The starting design was a nanobody of 118 residues, modelled against a bacterial response regulatory domain-containing protein. Every structure and binding effect described here is a computed prediction, with no measurement behind it.

The target sequence: MHRILIVSEEEFLCDVIRLSLAGMRADVRCAPGVAAMERLSRRMLFDLVIVVGTSLFFSGRDVVRILRPPGLRKPLVYVVAWQQAEQSVLSLLECGVDQYLTFPVSLQRLRMKVANDLNRQL

The starting nanobody, numbered sequentially along its chain: QVKLEESGGGLVQAGGSLRLSCAASGRTSILVRMGWFRQTPGKERELVAAIYLDSGSTHYADSVKGRFTISRDNAKSTVYLQMNSLKPEDTAVYYCAADTPFGFNSYWGPGTQVTVSS

Computed backbone of the complex, before any changes:
Amino acid sequence: MHRILIVSEEEFLCDVIRLSLAGMRADVRCAPGVAAMERLSRRMLFDLVIVVGTSLFFSGRDVVRILRPPGLRKPLVYVVAWQQAEQSVLSLLECGVDQYLTFPVSLQRLRMKVANDLNRQL
Amino acid sequence: QVKLEESGGGLVQAGGSLRLSCAASGRTSILVRMGWFRQTPGKERELVAAIYLDSGSTHYADSVKGRFTISRDNAKSTVYLQMNSLKPEDTAVYYCAADTPFGFNSYWGPGTQVTVSS
């Protein structure tokens, strides 16, 4: 059973993503922000963290820096956000973000990517 | 539209204190986070401190932890940065910033100079 954390300031967006992952063999949790994410991360390990949106103050780069110990590949970090400039997306990927997906158009792709990345045999 | 305006910058001796203020005006109800960045010439802006306006949760750069405190007054749409035990390395232009979750909008103030002398 995989553990997935969704970090979203908007409860509705967390609920949408949780529903897109329904029926997977995974425990899916939500955190409303960085503080809750950090508290949960002290008590459990996640296989995947999905960050909804970007901001000046918090991004998928910050999740990689905070949660992924040097030399480890987990948790995987996805960013799901509205369409952005190509250079901004490339910058996130260069900093260790594993996937960037456009919301909401990419929700079916999100489910597929999650299944592939967590299982490797699907 | 949102406008941000900083105040409180100036010249101070090392070891001293300053308090910066950032007043937000306009459609301030759309803001979810505010904070402070700083920049020295030739370098990128770096995050100093941030606060979530609803919960009051705060985050600080390692270089300022324990010395700087960010706080908010939601009734005045204002955030503050209390800067104690200032060092010459804190010399920079300090910018107030804010952003929103839905509009992907960010807002910046014009900046205020902080100079810490030996």

The nanobody sat over a target loop carrying S55, L56 and F57. Its R33, F37, L47, A50, A97 and D99 surrounded the ring of F57, while F37, S106 and W108 lay against L56. Binder R33 formed a salt bridge with target E9, and Y52 hydrogen-bonded to that same glutamate. Along the binder's CDR3, F102 rested on target E10 and F104 on target W82.

We begin with S106R, in CDR3, where the serine lay against target L56. The short version for S106R: likely worse binding. No reliable pose emerged, so there were no new contacts to read. A long, charged arginine was probably a poor neighbour for a leucine already flanked by aromatic rings.

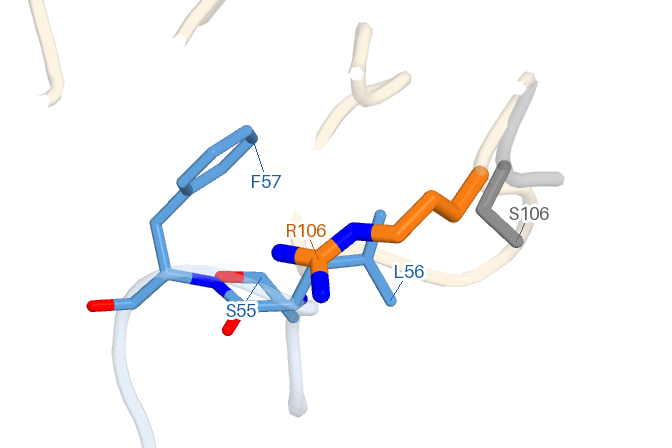
S106R overlaid on the earlier pose near target S55, L56 and F57, with the old side chain gray, the new one orange and the target's residues blue. Only one of the repeated predictions is pictured each time, with dashes for its possible hydrogen bonds; the description keeps to bonds found in a majority of the models.

Next came G35S in CDR1, where the glycine only grazed target F57. With G35S, the predicted affinity of the binder for the target fell. The complex could not be placed with confidence. Glycine has no side chain, and that absence may have left room the target's ring needed.

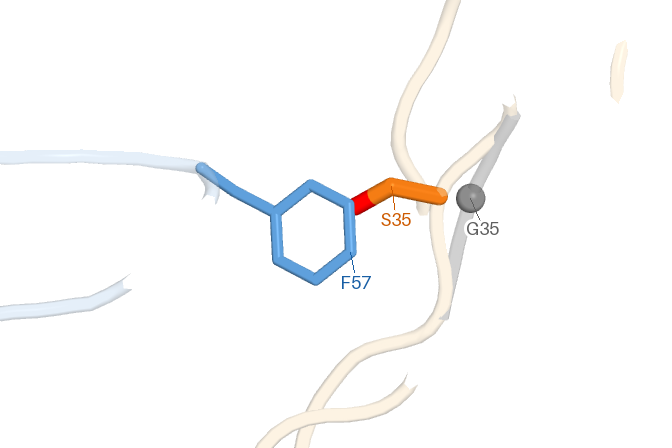
G35S overlaid on the earlier pose beside target F57.

The following design paired Y52R in CDR2 with D99E in CDR3. Y52 had hydrogen-bonded to target E9, while D99 had hydrogen-bonded to S55 and the L56 backbone and touched F57. Predicted binding under the pair was preserved, and the starting design remained the running best. R52 made a salt bridge with E9, and the longer E99 kept the aspartate's contacts while also leaning on S55. Perhaps one polar link to E9 simply replaced another, though opposing effects could also have cancelled.

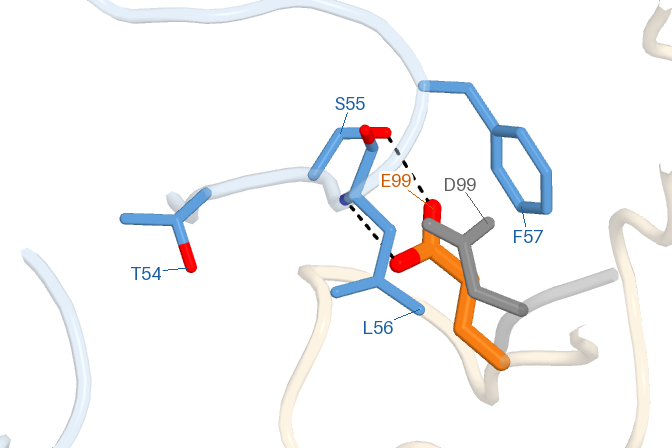
D99E with target T54, S55, L56 and F57.

A97V changed a CDR3 alanine that sat against target F57. Versus the running best, the A97V variant was probably the weaker binder. Its pose was too uncertain to interpret. Valine is hydrophobic too, but it branches close to the backbone and may have crowded the ring.

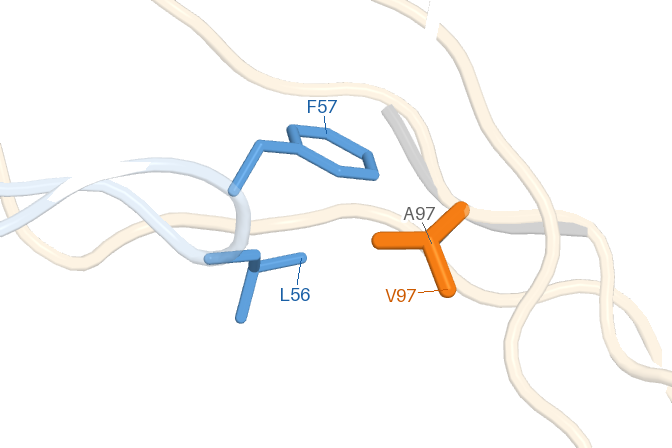
A97V overlaid on the earlier pose near target L56 and F57.

A97Y put an aromatic side chain in place of that same alanine beside F57. It would seem that A97Y left predicted affinity lower. Again there was no dependable pose. Aromatic rings can stack well given space, but the valine and tyrosine results together suggested room here for little more than a methyl group.

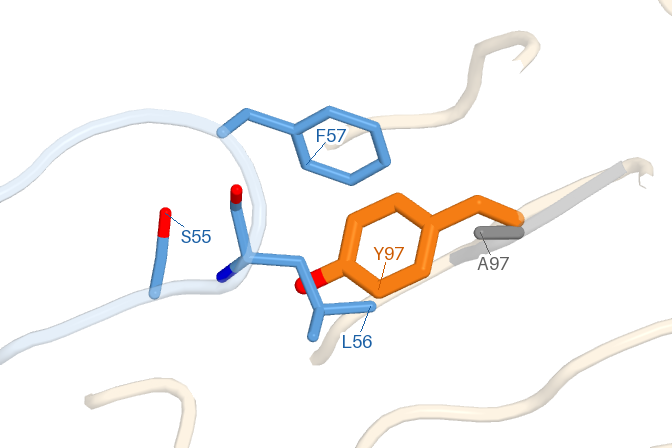
A97Y overlaid on the earlier pose near target S55, L56 and F57.

Then Y52L was combined with A97Y, replacing both the tyrosine bonded to target E9 and the alanine against F57. In short, the pair likely meant worse binding. The prediction did not settle on an arrangement. Leucine cannot hydrogen-bond to E9, but A97Y had already been unfavorable alone, so we learned little about Y52L itself.

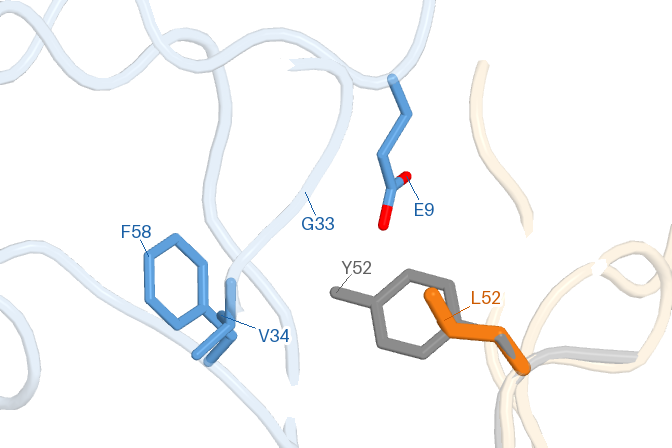
Y52L overlaid on the earlier pose near target E9, G33, V34 and F58.

R33G removed the CDR1 side chain that paired with target E9, hydrogen-bonded to S55 and lay against F57. With R33G, computed affinity for the target dropped, and no trustworthy pose remained. Arginine offers both a charged tip and a long stem for packing, and glycine presumably gave up the benefit of each.

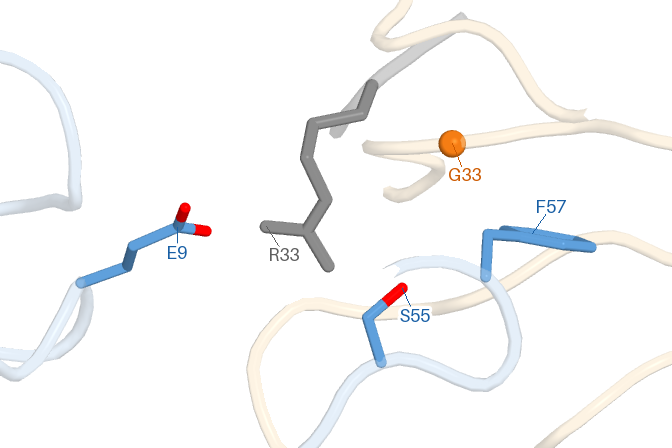
R33G with target E9, S55 and F57.

H59V and A98W came together. H59, in CDR2, had no consistent contact with the target, and A98, in CDR3, just brushed L56 and F57. Binding under these substitutions was predicted to be impaired. The binder's placement became uncertain. A bulky tryptophan might have disturbed the base of CDR3, but neither substitution was tried alone.

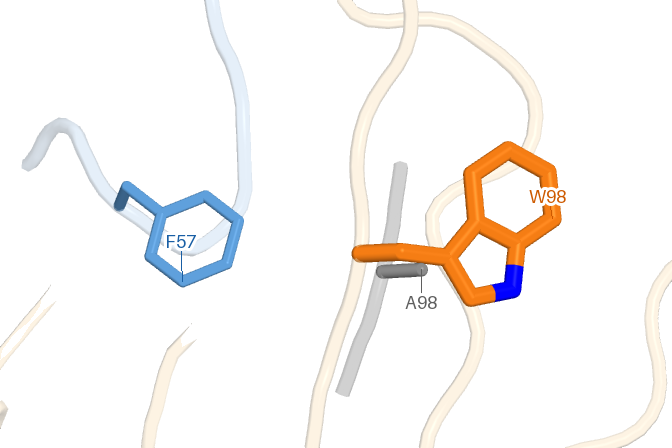
A98W beside target F57.

Still on the starting design, D99E was paired with F102Y. D99 had engaged target S55, L56 and F57, and F102 had rested on E10. Versus the running best, this variant was probably a far stronger binder, and it became the new running best.

E99 kept its hydrogen bonds and lay along S55, L56 and F57. Y102 hydrogen-bonded to target S8, on a strand, and to the E10 backbone, while its own backbone bonded to E9 and the T54 backbone. It nestled among S8, E10, V52, G53, W82 and the helical L13. Tyrosine's added hydroxyl plausibly helped anchor CDR3 in this partly polar site, though the gain could be credited only to the pair.

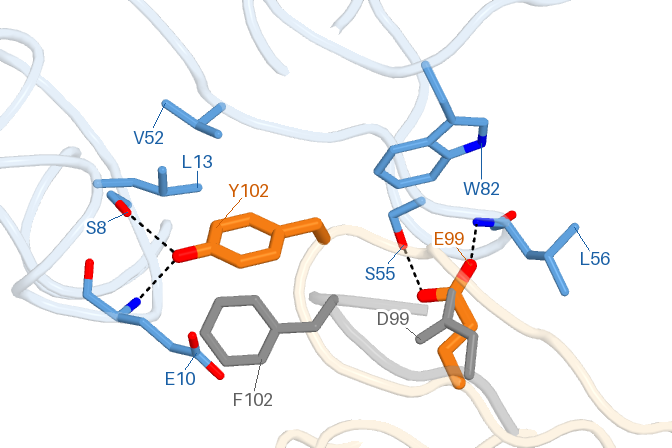
F102Y and D99E, with the old binder overlaid on the new pose, near target S8, E10, L13, V52, S55, L56 and W82.

On that background, G103S changed a CDR3 glycine whose backbone hydrogen-bonded to the backbone of target T54. It would seem that G103S left predicted affinity much lower. No convincing pose was found. Glycine can adopt backbone angles that other residues resist, and the loop may have needed that freedom to meet T54.

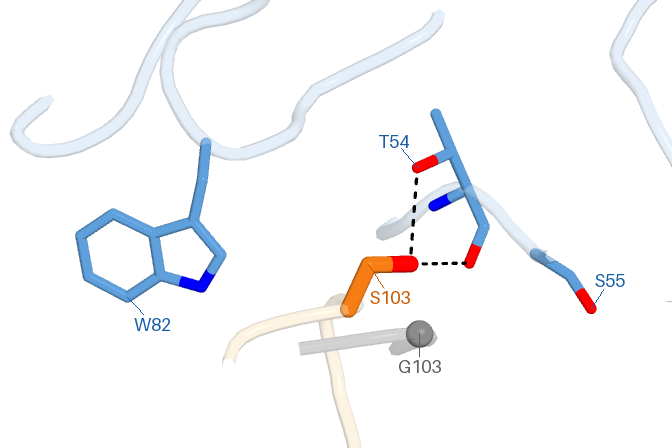
G103S with target T54, S55 and W82.

Y52H returned to CDR2, where the tyrosine now only skimmed target E9, V34 and F58. The short version for Y52H: likely no change, and it was not kept. The histidine made only glancing contact with E9. As with the earlier arginine design, this suggested a peripheral position with some tolerance for polar replacements.

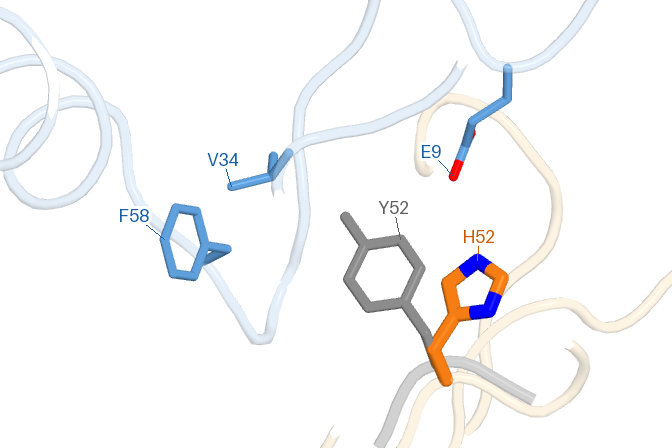
Y52H with target E9, V34 and F58.

F104K replaced the CDR3 phenylalanine lying against target W82. With F104K, predicted affinity stayed about where it was, and the running best kept its phenylalanine. The lysine also rested on W82. Its long carbon chain could apparently stand in for a ring against the tryptophan.

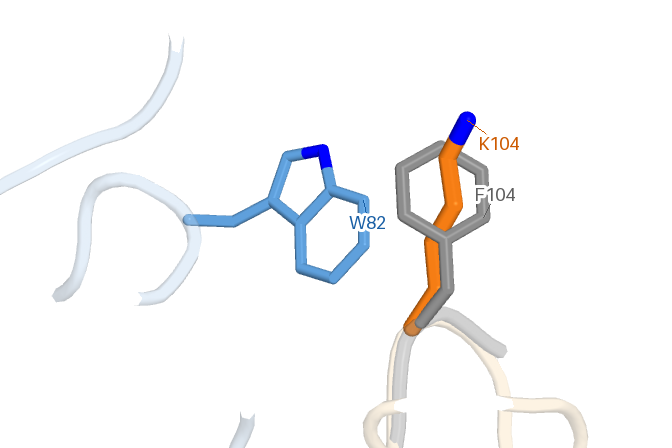
F104K beside target W82.

Y102D exchanged the tyrosine that bonded to target S8 and lay among E10, L13, V52, G53 and W82 for a short acid. Binding under Y102D was predicted to be greatly improved, and this design became the running best.

D102 kept the S8 hydrogen bond and the backbone links to E9 and T54, added a hydrogen bond to the E9 backbone, and sat against S8, E9 and V52. There were apparent costs: its negative charge lay near that of E9, and the R33 bond to S55, the E99 contact with L56 and the G103 bond to T54 all disappeared. A compact carboxylate may have suited the S8 hydroxyl and neighbouring backbone especially well, but the contacts did not fully explain so large a gain.

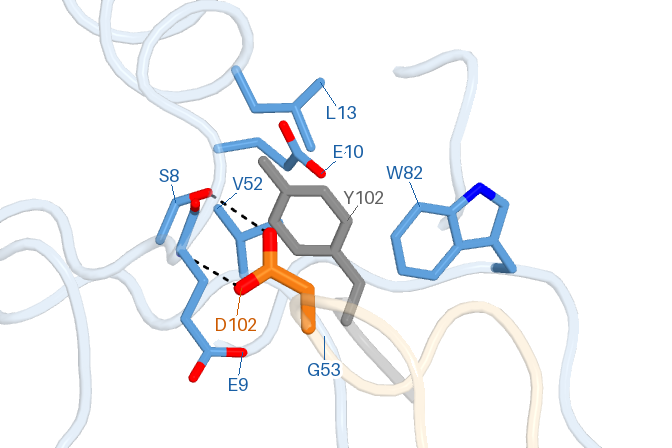
Y102D with target S8, E9, E10, L13, V52, G53 and W82.

F104K was then tried with D102 in place, the phenylalanine still lying on target W82. Versus the running best, this variant was probably the stronger binder, and it was carried forward. The lysine again rested on W82, so contacts did not explain the difference from its earlier showing. Possibly its positive charge was more useful with an acid nearby in the loop. A substitution's predicted value could evidently depend on its background.

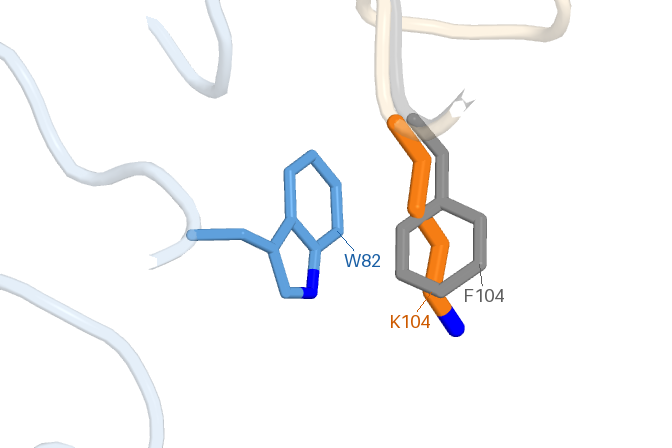
F104K next to target W82.

D102S replaced the aspartate that hydrogen-bonded to target S8 and the E9 backbone and touched V52 and W82. It would seem that D102S left predicted affinity far lower. Serine kept the backbone links to E9 and T54, still touched W82 and found a hydrogen bond to E10, but it lost S8 and V52. Relieving the like-charge pairing with E9 was apparently not enough. Both tyrosine and aspartate had bonded to S8, whereas phenylalanine and serine had not, which suggested that reaching it mattered.

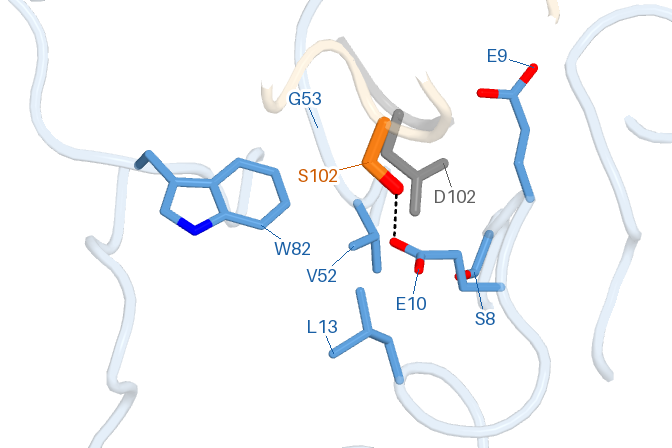
D102S with target S8, E9, E10, L13, V52, G53 and W82.

K104V put a short, branched side chain where the lysine lay on target W82. The short version for K104V: likely worse binding. Valine still touched W82, so the contacts alone gave no explanation. Lysine's reach or charge may have served this background better than either hydrophobic residue tried here.

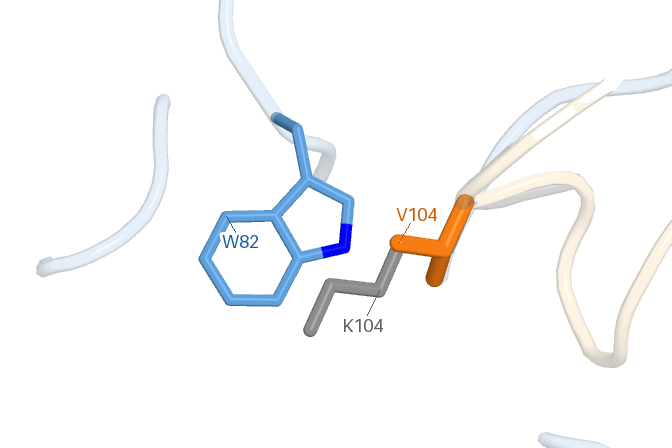
K104V beside target W82.

The best design overall therefore carried D99E, F102D (by way of tyrosine) and F104K. It had a confidently modelled interface and was predicted to bind far better than the starting design.

Its sequence: QVKLEESGGGLVQAGGSLRLSCAASGRTSILVRMGWFRQTPGKERELVAAIYLDSGSTHYADSVKGRFTISRDNAKSTVYLQMNSLKPEDTAVYYCAAETPDGKNSYWGPGTQVTVSS

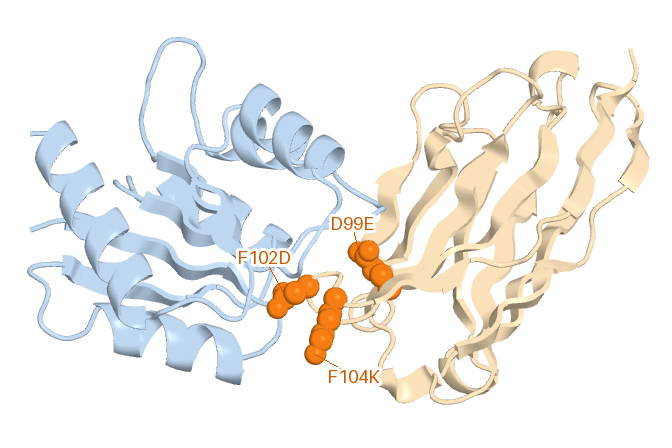
The whole final complex, with the target pale blue, the binder pale orange and the side chains that differ from the start as orange spheres.

So what did this target want from a binder? The predictions favored a close-fitting, largely hydrophobic cradle for target L56 and F57, built from binder F37, L47, A50, A97, S106 and W108. They favored arginine at binder position 33 to pair with target E9, and went along with an acid at 99 to hydrogen-bond to S55 and the L56 backbone. In CDR3 they preferred a side chain at 102 able to hydrogen-bond to target S8, with aspartate the best tried, then glycine at 103 and, alongside that aspartate, lysine at 104 against W82. Binder position 52 appeared more forgiving.

The predictions argued against adding bulk at binder positions 35 and 97, placing arginine at 106, stripping the side chain from 33, or giving one to 103. They also disfavored serine at 102 and valine at 104, even though both still touched the target.